User: The target is an ACT domain-containing protein from a Clostridiaceae bacterium: MARQRKEPEQFYLVRADVLPEVFLKVMEVKRLLDLKLVSSVNEAVKRVGLSRSAYYKYRKAIRSTSSGTEGEMATLLIIAENLANSLPRCLDVLLEAETTIVTFHQSVPVDGLIHLLVTFRTDKMNVSMDHLIHIMTQTRGVQSVRVLISPS

The starting minibinder is: MEDIKEVKRLIFKIMIQMLLTLKEEPDSFTADLIIDEEEKRVEIVQIVVIDGKEYRKEYDIPFSELEKFYNELKALQ

The predicted pose of the binder on its target:
């Protein structure tokens, strides 16, 4: 243990349902930025309905516990040949796995291939991530599936 | 008693149809989904980027109106 700290930071564990809304919004902005669902702090705070000053004031003062169910999210990069045929099947796989999709993002095709980023909650998922990836990779028109962000 | 999986499947069809109904090929398309099973409604925040410009639309749709909304989207295509 280092003795260089002049004063210890004191933290408490507090249930989320008793927190002021401003702190819950700070945690949502953090989530959007960490999952790269937004490109900037300005976009994140605007989407959430939070001021930039409030975000910077509190961003280091509040964090989730590592075992919180709200923090169990995953992001997949799906590279596919055809949006109309492949995407519905991929979403059905996520549905049958009892996940909840939070964000879907489709970017400009690269070399004629569609790049899809799908972020979903895994707290009630009924299969392993490896099994989910296997099923999704077997979907017609899907070239590859990669986990970019895995749940903790 | 509605099957939540079928409701979610219809929400995903709507999301896909929103993308397919765009008149211009976007730089990116994003849909944020907030599904409220208790109140039986979904919020959809659509963000489309075309030529570096961001366009945002927000929808709040009761589950009972999802099929009607989907059919209206299909009619635009």
């Amino acid at each position: 243990m280092a003795r260089q700290r002049k004063e210890p930071e004191q933290f408490y564990l507090v249930r989320a349902d008793v927190l002021p809304e401003v702190f819950l919004k700070v945690m949502e902005v953090k989530r959007l930025l960490d999952l790269k669902l937004v490109s900037s702090v300005n976009e994140a705070v605007k989407r959430v309905g939070l001021s930039r000053s409030a975000y910077y004031k509190y961003r280091k003062a509040i964090r989730s516990t590592s075992s919180g169910t709200e923090g169990e999210m995953a992001t997949l990069l799906i590279i596919a040949e055809n949006l109309a045929n492949s995407l519905p099947r991929c979403l059905d796989v996520l549905l049958e796995a009892e996940t909840t999709i939070v964000t879907f993002h489709q970017s400009v095709p690269v070399d004629g291939l569609i790049h899809l980023l799908v972020t979903f909650r895994t707290d009630k998922m009924n299969v392993s991530m490896d099994h989910l990836i296997h099923i999704m990779t077997q979907t017609r028109g899907v070239q590859s599936v990669r986990v970019l962000i895995s749940p903790s | 008693m509605e099957d939540i999986k079928e409701v979610k499947r219809l929400i995903f069809k709507i999301m896909i149809q929103m993308l397919l109904t765009l008149k211009e090929e976007p730089d990116s398309f994003t849909a944020d989904l907030i599904i409220d099973e208790e109140e039986k409604r979904v919020e959809i925040v659509q963000i489309v980027v075309i030529d570096g410009k961001e366009y945002r639309k927000e929808y709040d749709i009761p589950f009972s109106e999802l099929e009607k909304f989907y059919n209206e989207l299909k009619a635009l295509q």

Where do they meet?

Reply: The binder's first helix lays F12, M15, I16 and L19 across a hydrophobic patch formed by target L83, L87, P88, L91, L95, I101 and F104. Beside it, binder K5 and R9 form salt bridges with target E96, and R9 also with target D92. The binder's first strand pairs, backbone to backbone, with target V102, F104, Q106 and V108. All structures and binding effects here are computed estimates, untested by experiment.

User: The first trial is D32→I. Is binding tighter, looser or the same?

Reply: Tighter, by prediction. On the first strand, binder D32 hydrogen-bonds to target T103, whereas isoleucine only grazes V102 and T103. Such light contact hardly explains the gain, but a β-branched side chain may stabilize the pairing strand. This variant becomes the incumbent, the best design so far and the base for the next trial.

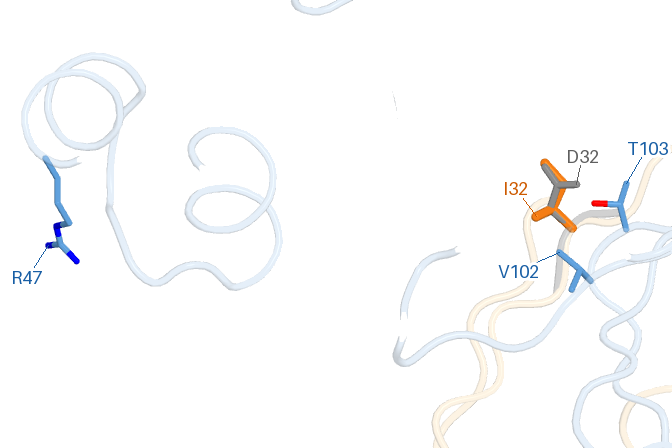
D32→I near target R47, V102 and T103, with the old side chain gray, the new one orange and target residues blue. In every panel, a dashed line is a polar contact in that particular model; the text goes by what most predictions agree on, which may be fewer bonds.

User: Is the L19→D variant a stronger binder than the incumbent?

Reply: No, it is predicted to be far weaker. Binder L19, on the first helix, rests against target L83 and F104, while aspartate finds no lasting contact. A short, charged side chain probably suits this oily surface poorly. Leucine stays.

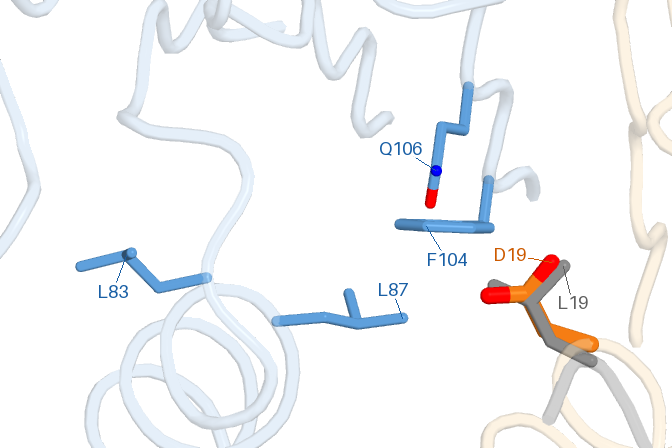
L19→D beside target L83, L87, F104 and Q106.

User: Does F12→Y/L19→Y/S28→T sacrifice binding strength?

Reply: No, predicted strength improves. Binder Y12 keeps phenylalanine's packing against target L91, L95 and I101 and adds a hydrogen bond to the I101 backbone. Binder Y19 retains target L83 but not F104. On the first strand, T28 settles against target H105 and S107, which serine only brushes.

The binder also shifts, bringing its K8 against target T100. No single replacement can take the credit, and all three enter the incumbent.

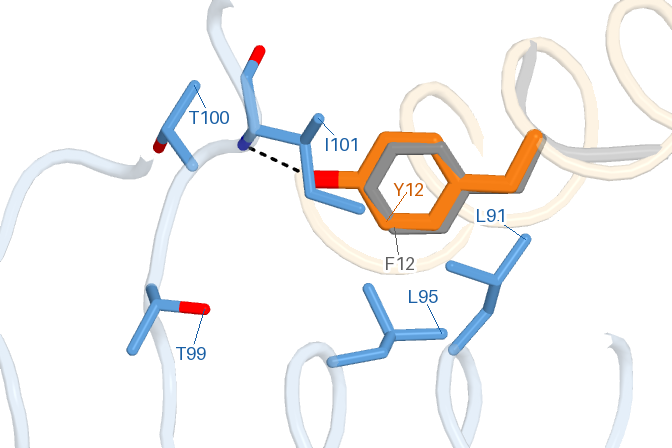
F12→Y with target L91, L95, T99, T100 and I101, the old binder overlaid on the new pose.

User: What is the verdict on D60→Y: tighter, looser or the same?

Reply: About the same in the model. Binder D60, on the third strand, skims target R3 and R5. The binder moves, but the larger ring gains no steady partner, so the incumbent stands.

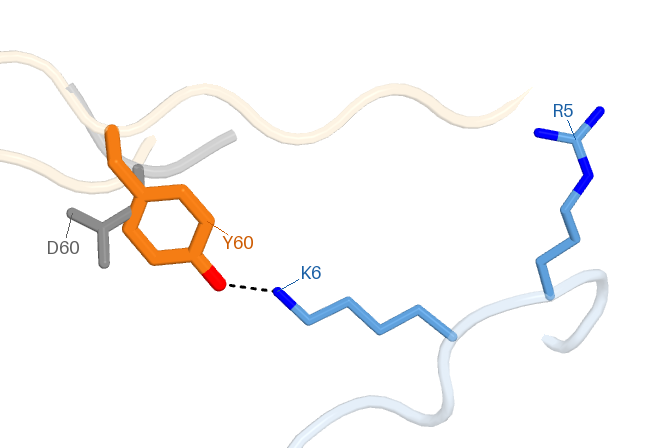
D60→Y near target R5 and K6.

User: Does E25→L make a stronger binder?

Reply: No, predicted binding is equivalent. Binder E25 sits in a loop without a stable target contact. Leucine reaches target P109, and binder Y19 gains packing and a hydrogen bond with target Q106. These additions bring no clear benefit, and the replacement is dropped.

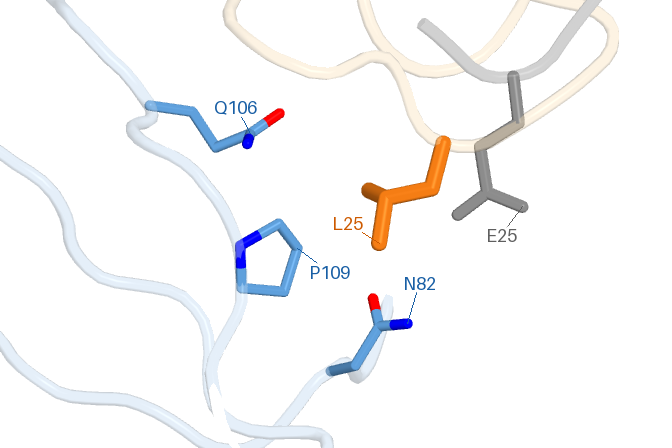
E25→L with target N82, Q106 and P109.

User: Does E25→L/I34→H/K53→V cost any strength?

Reply: No, strength is expected to hold. Binder L25 now lies against target P109 and I114, and binder Y19 against target Q106. Binder strand positions 34 and 53 engage the target neither before nor after. Extra loop packing again brings no evident gain, and the incumbent remains.

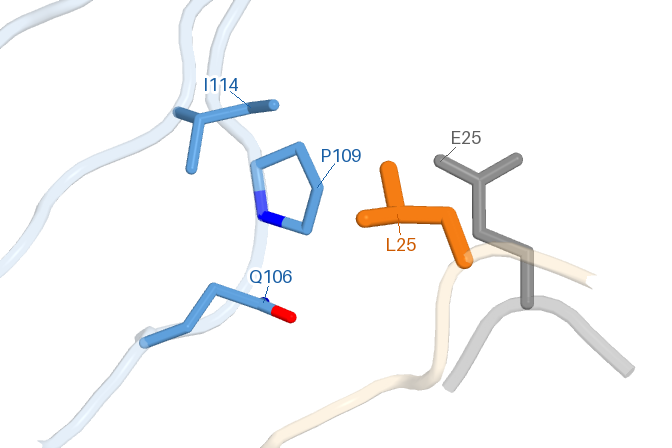
E25→L with target Q106, P109 and I114, the old binder overlaid on the new pose.

User: Is binding tighter, looser or the same with E43→L?

Reply: Much the same, as modelled. Neither glutamate nor leucine at this second-strand position holds a target contact, which may be why losing the charge matters little. The binder keeps E43.

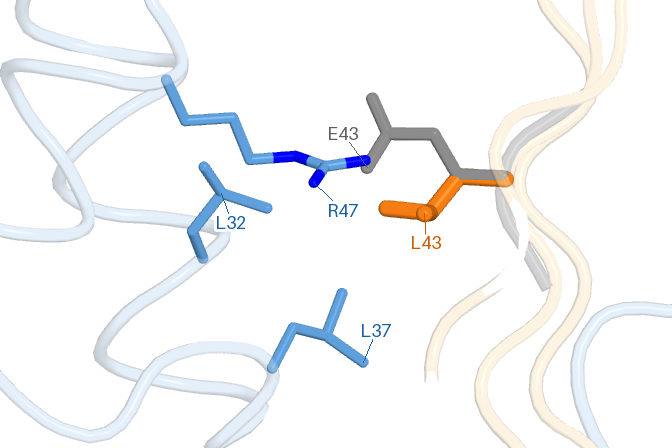
E43→L with target L32, L37 and R47, the old binder overlaid on the new pose.

User: Is K8→V/D36→E/D60→S stronger than the incumbent?

Reply: No, far weaker by prediction. Binder K8, on the first helix, lies along target L95 and T100 and hydrogen-bonds to T100 and the T99 backbone. Valine, short and without a side-chain donor, keeps only the T100 packing. The binder shifts: its K5 loses target L95 and E96 while pairing with E98, and its Y12 picks up target L94 and the T99 backbone.

Binder strand positions 36 and 60 have little or no contact to lose, so K8→V is the likeliest cause, though this trial does not isolate it. None is kept.

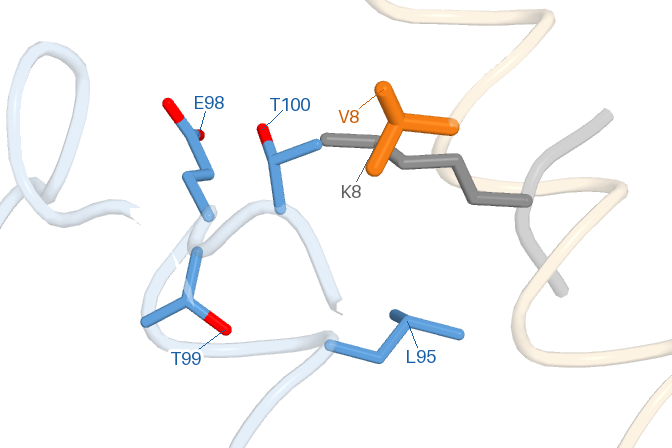
K8→V beside target L95, E98, T99 and T100.

User: Does E43→Q/D60→N/L76→M give up binding strength?

Reply: No, computed strength is preserved despite a shift in pose. Binder D60's faint contact with target R3 and R5 goes, while position 43 and second-helix position 76 stay out of the interface. The incumbent is unchanged.

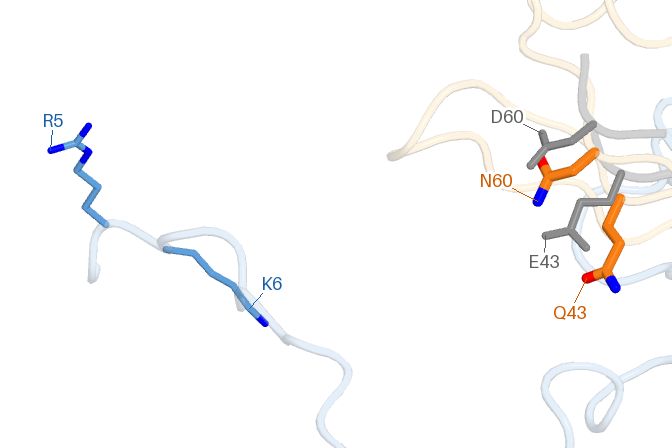
D60→N and E43→Q, with target R5 and K6.

User: How does E58→W come out: tighter, looser or the same?

Reply: The prediction is about the same. On the third strand, binder E58 only brushes target R3, Q4 and R5, and tryptophan finds nowhere to settle on the target despite its bulk. It is not adopted.

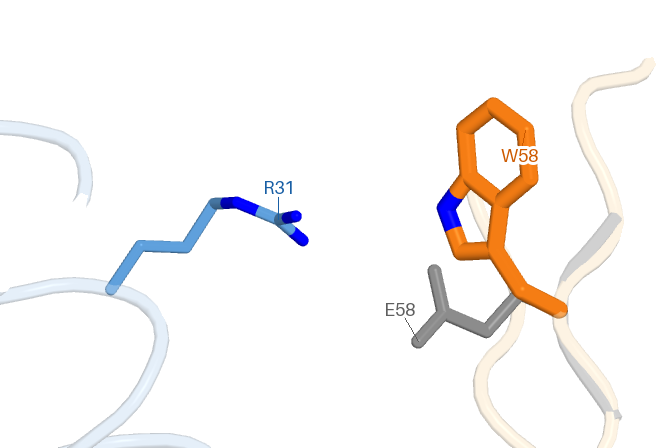
E58→W with target R31, the old binder overlaid on the new pose.

User: Does K5→I/D27→L/I35→T bind more strongly?

Reply: No, about equally in the model. On the first helix, binder I5 keeps target L95 but loses lysine's salt bridge to E96. On the first strand, L27 leans on target V108, which aspartate merely grazes, and position 35 still just skims target T100. The pose shifts, and either the new packing offsets the loss or that bridge is dispensable. The incumbent stays.

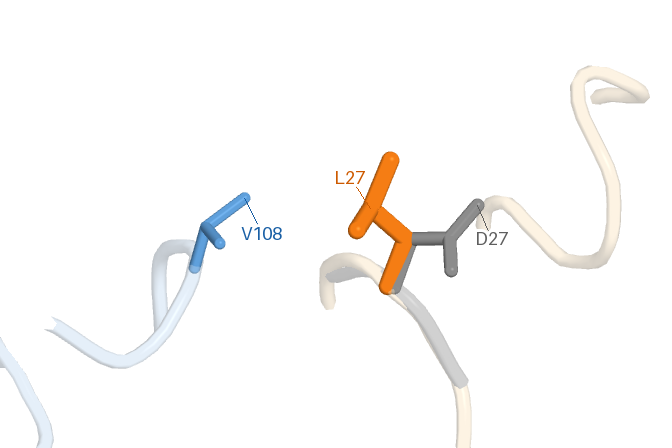
D27→L with target V108, the old binder overlaid on the new pose.

User: Does Y12→N sacrifice strength?

Reply: Yes, predicted strength falls. Asparagine retains target L91 but loses tyrosine's packing against L95 and I101 and its hydrogen bond to the I101 backbone, and the binder moves. A small polar side chain apparently cannot cover this patch as a ring does. Tyrosine is retained.

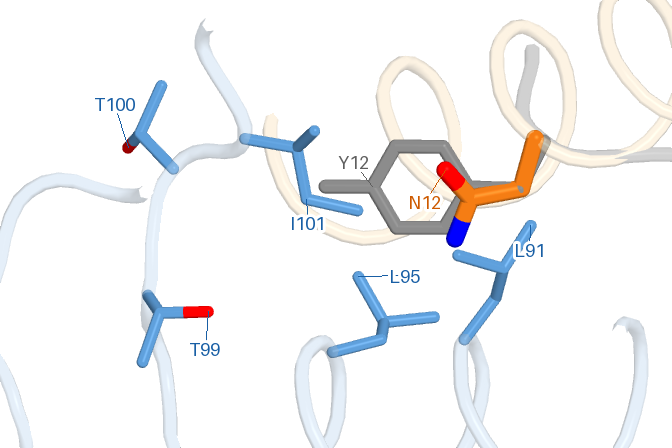
Y12→N beside target L91, L95, T99, T100 and I101.

User: Tighter, looser or the same for M15→L?

Reply: About the same, by computation. Binder M15 spans target L91 and F104, whereas leucine meets only F104. Staying hydrophobic against that ring may be enough. The incumbent keeps methionine.

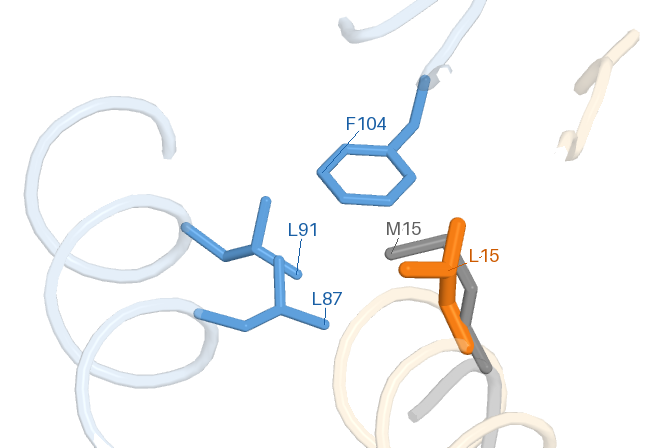
M15→L near target L87, L91 and F104.

User: Is the Q77→N variant stronger?

Reply: No, it is expected to be equivalent. This is the binder's last residue, and neither amide side chain has a lasting hold on the target. Glutamine stays.

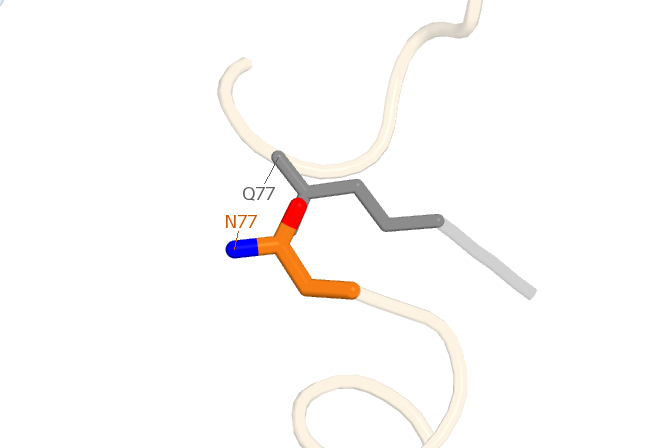
Q77→N, with no target residue close enough to draw.

User: Is strength lost with D27→E/E58→S/S64→N?

Reply: No, modelled strength is maintained. Binder E27 turns a glancing contact into a backbone hydrogen bond with target V108, as D27 makes in the starting design. Binder S58 gives up a faint touch on target R3, Q4 and R5, and second-helix position 64 remains uninvolved. The longer strand pairing yields no net gain, so none carries forward.

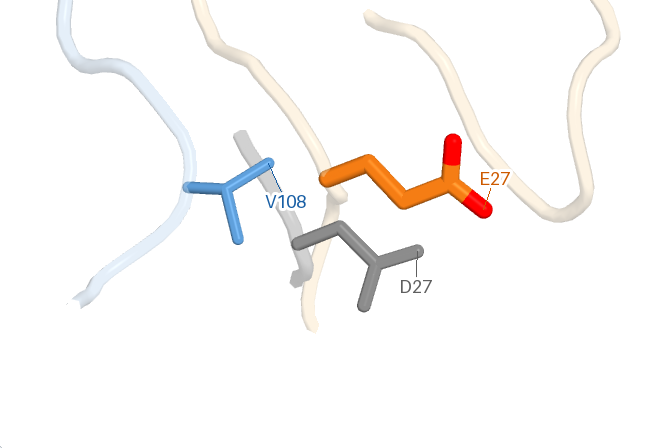
D27→E beside target V108.

User: What is the verdict on R9→K/M15→F/L76→Y?

Reply: Looser, the prediction says. Binder K9 still rests on target L95 but loses arginine's salt bridges to D92 and E96. Binder F15 adds target L87 to methionine's L91 and F104, and position 76 stays out of contact. The pose changes, and binder K5 stops packing against target E96.

Lysine may be unable to span both acids as arginine's broad guanidinium group does, or the bulkier ring may displace the helix. The trial cannot separate these, and the incumbent holds.

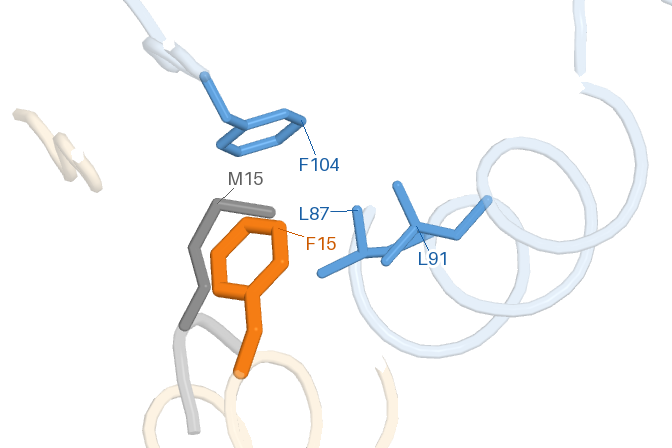
M15→F with target L87, L91 and F104.

User: Is L76→E stronger than the incumbent?

Reply: No, predicted binding is comparable. The pose shifts, but neither leucine nor glutamate engages the target from this second-helix position. The replacement is left out.

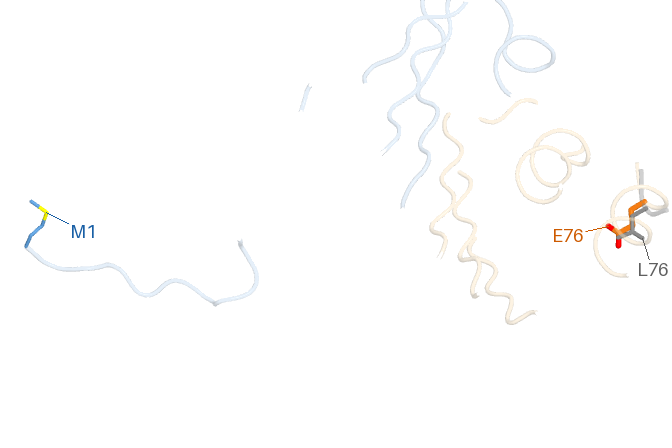
L76→E with target M1.

User: Which design is best overall?

Reply: The one carrying F12→Y/L19→Y/S28→T/D32→I, which has a confidently modelled interface and is predicted to bind far better than the start: MEDIKEVKRLIYKIMIQMYLTLKEEPDTFTAILIIDEEEKRVEIVQIVVIDGKEYRKEYDIPFSELEKFYNELKALQ

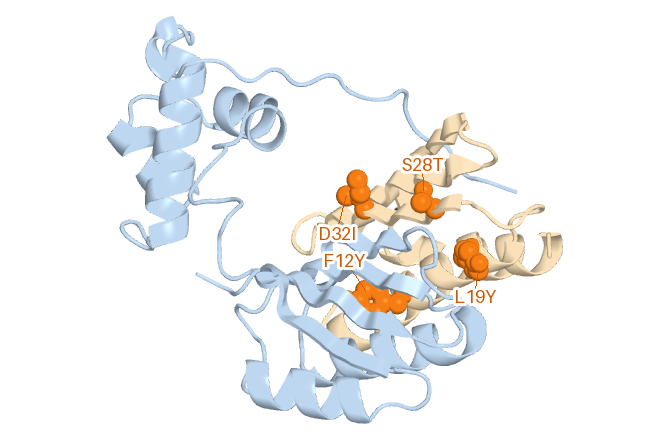
The final complex, with the target pale blue, the binder pale orange and side chains that differ from the start as orange spheres.

User: What does this target want from a binder?

Reply: The predictions favor a helix covering the hydrophobic patch, with an aromatic ring at binder position 12, methionine or leucine at 15, and a large uncharged side chain at 19. Binder I16, never varied, covers target L87, P88 and L91. At the rim, they favor long basic side chains: binder K8 for target T99 and T100, and binder R9 for target D92 and E96, although both inferences come from combined replacements. Binder K5 appears more negotiable.

They also favor a strand whose F29, A31 and L33 pair with the backbone of target Q106, F104 and V102, with binder T30 hydrogen-bonding to target H105. Isoleucine is preferred to aspartate at binder position 32, and threonine may help at 28. In the final model, binder E39 also meets target R59 and K60, and binder F69 meets target A2, but no trial tests them.

The predictions argue against aspartate at binder position 19, a small polar residue at 12, and probably any loss of the polar contacts at 8 and 9. Extra packing at 25, or replacements at peripheral positions such as 43, 58, 60 and 77, offers little expected gain.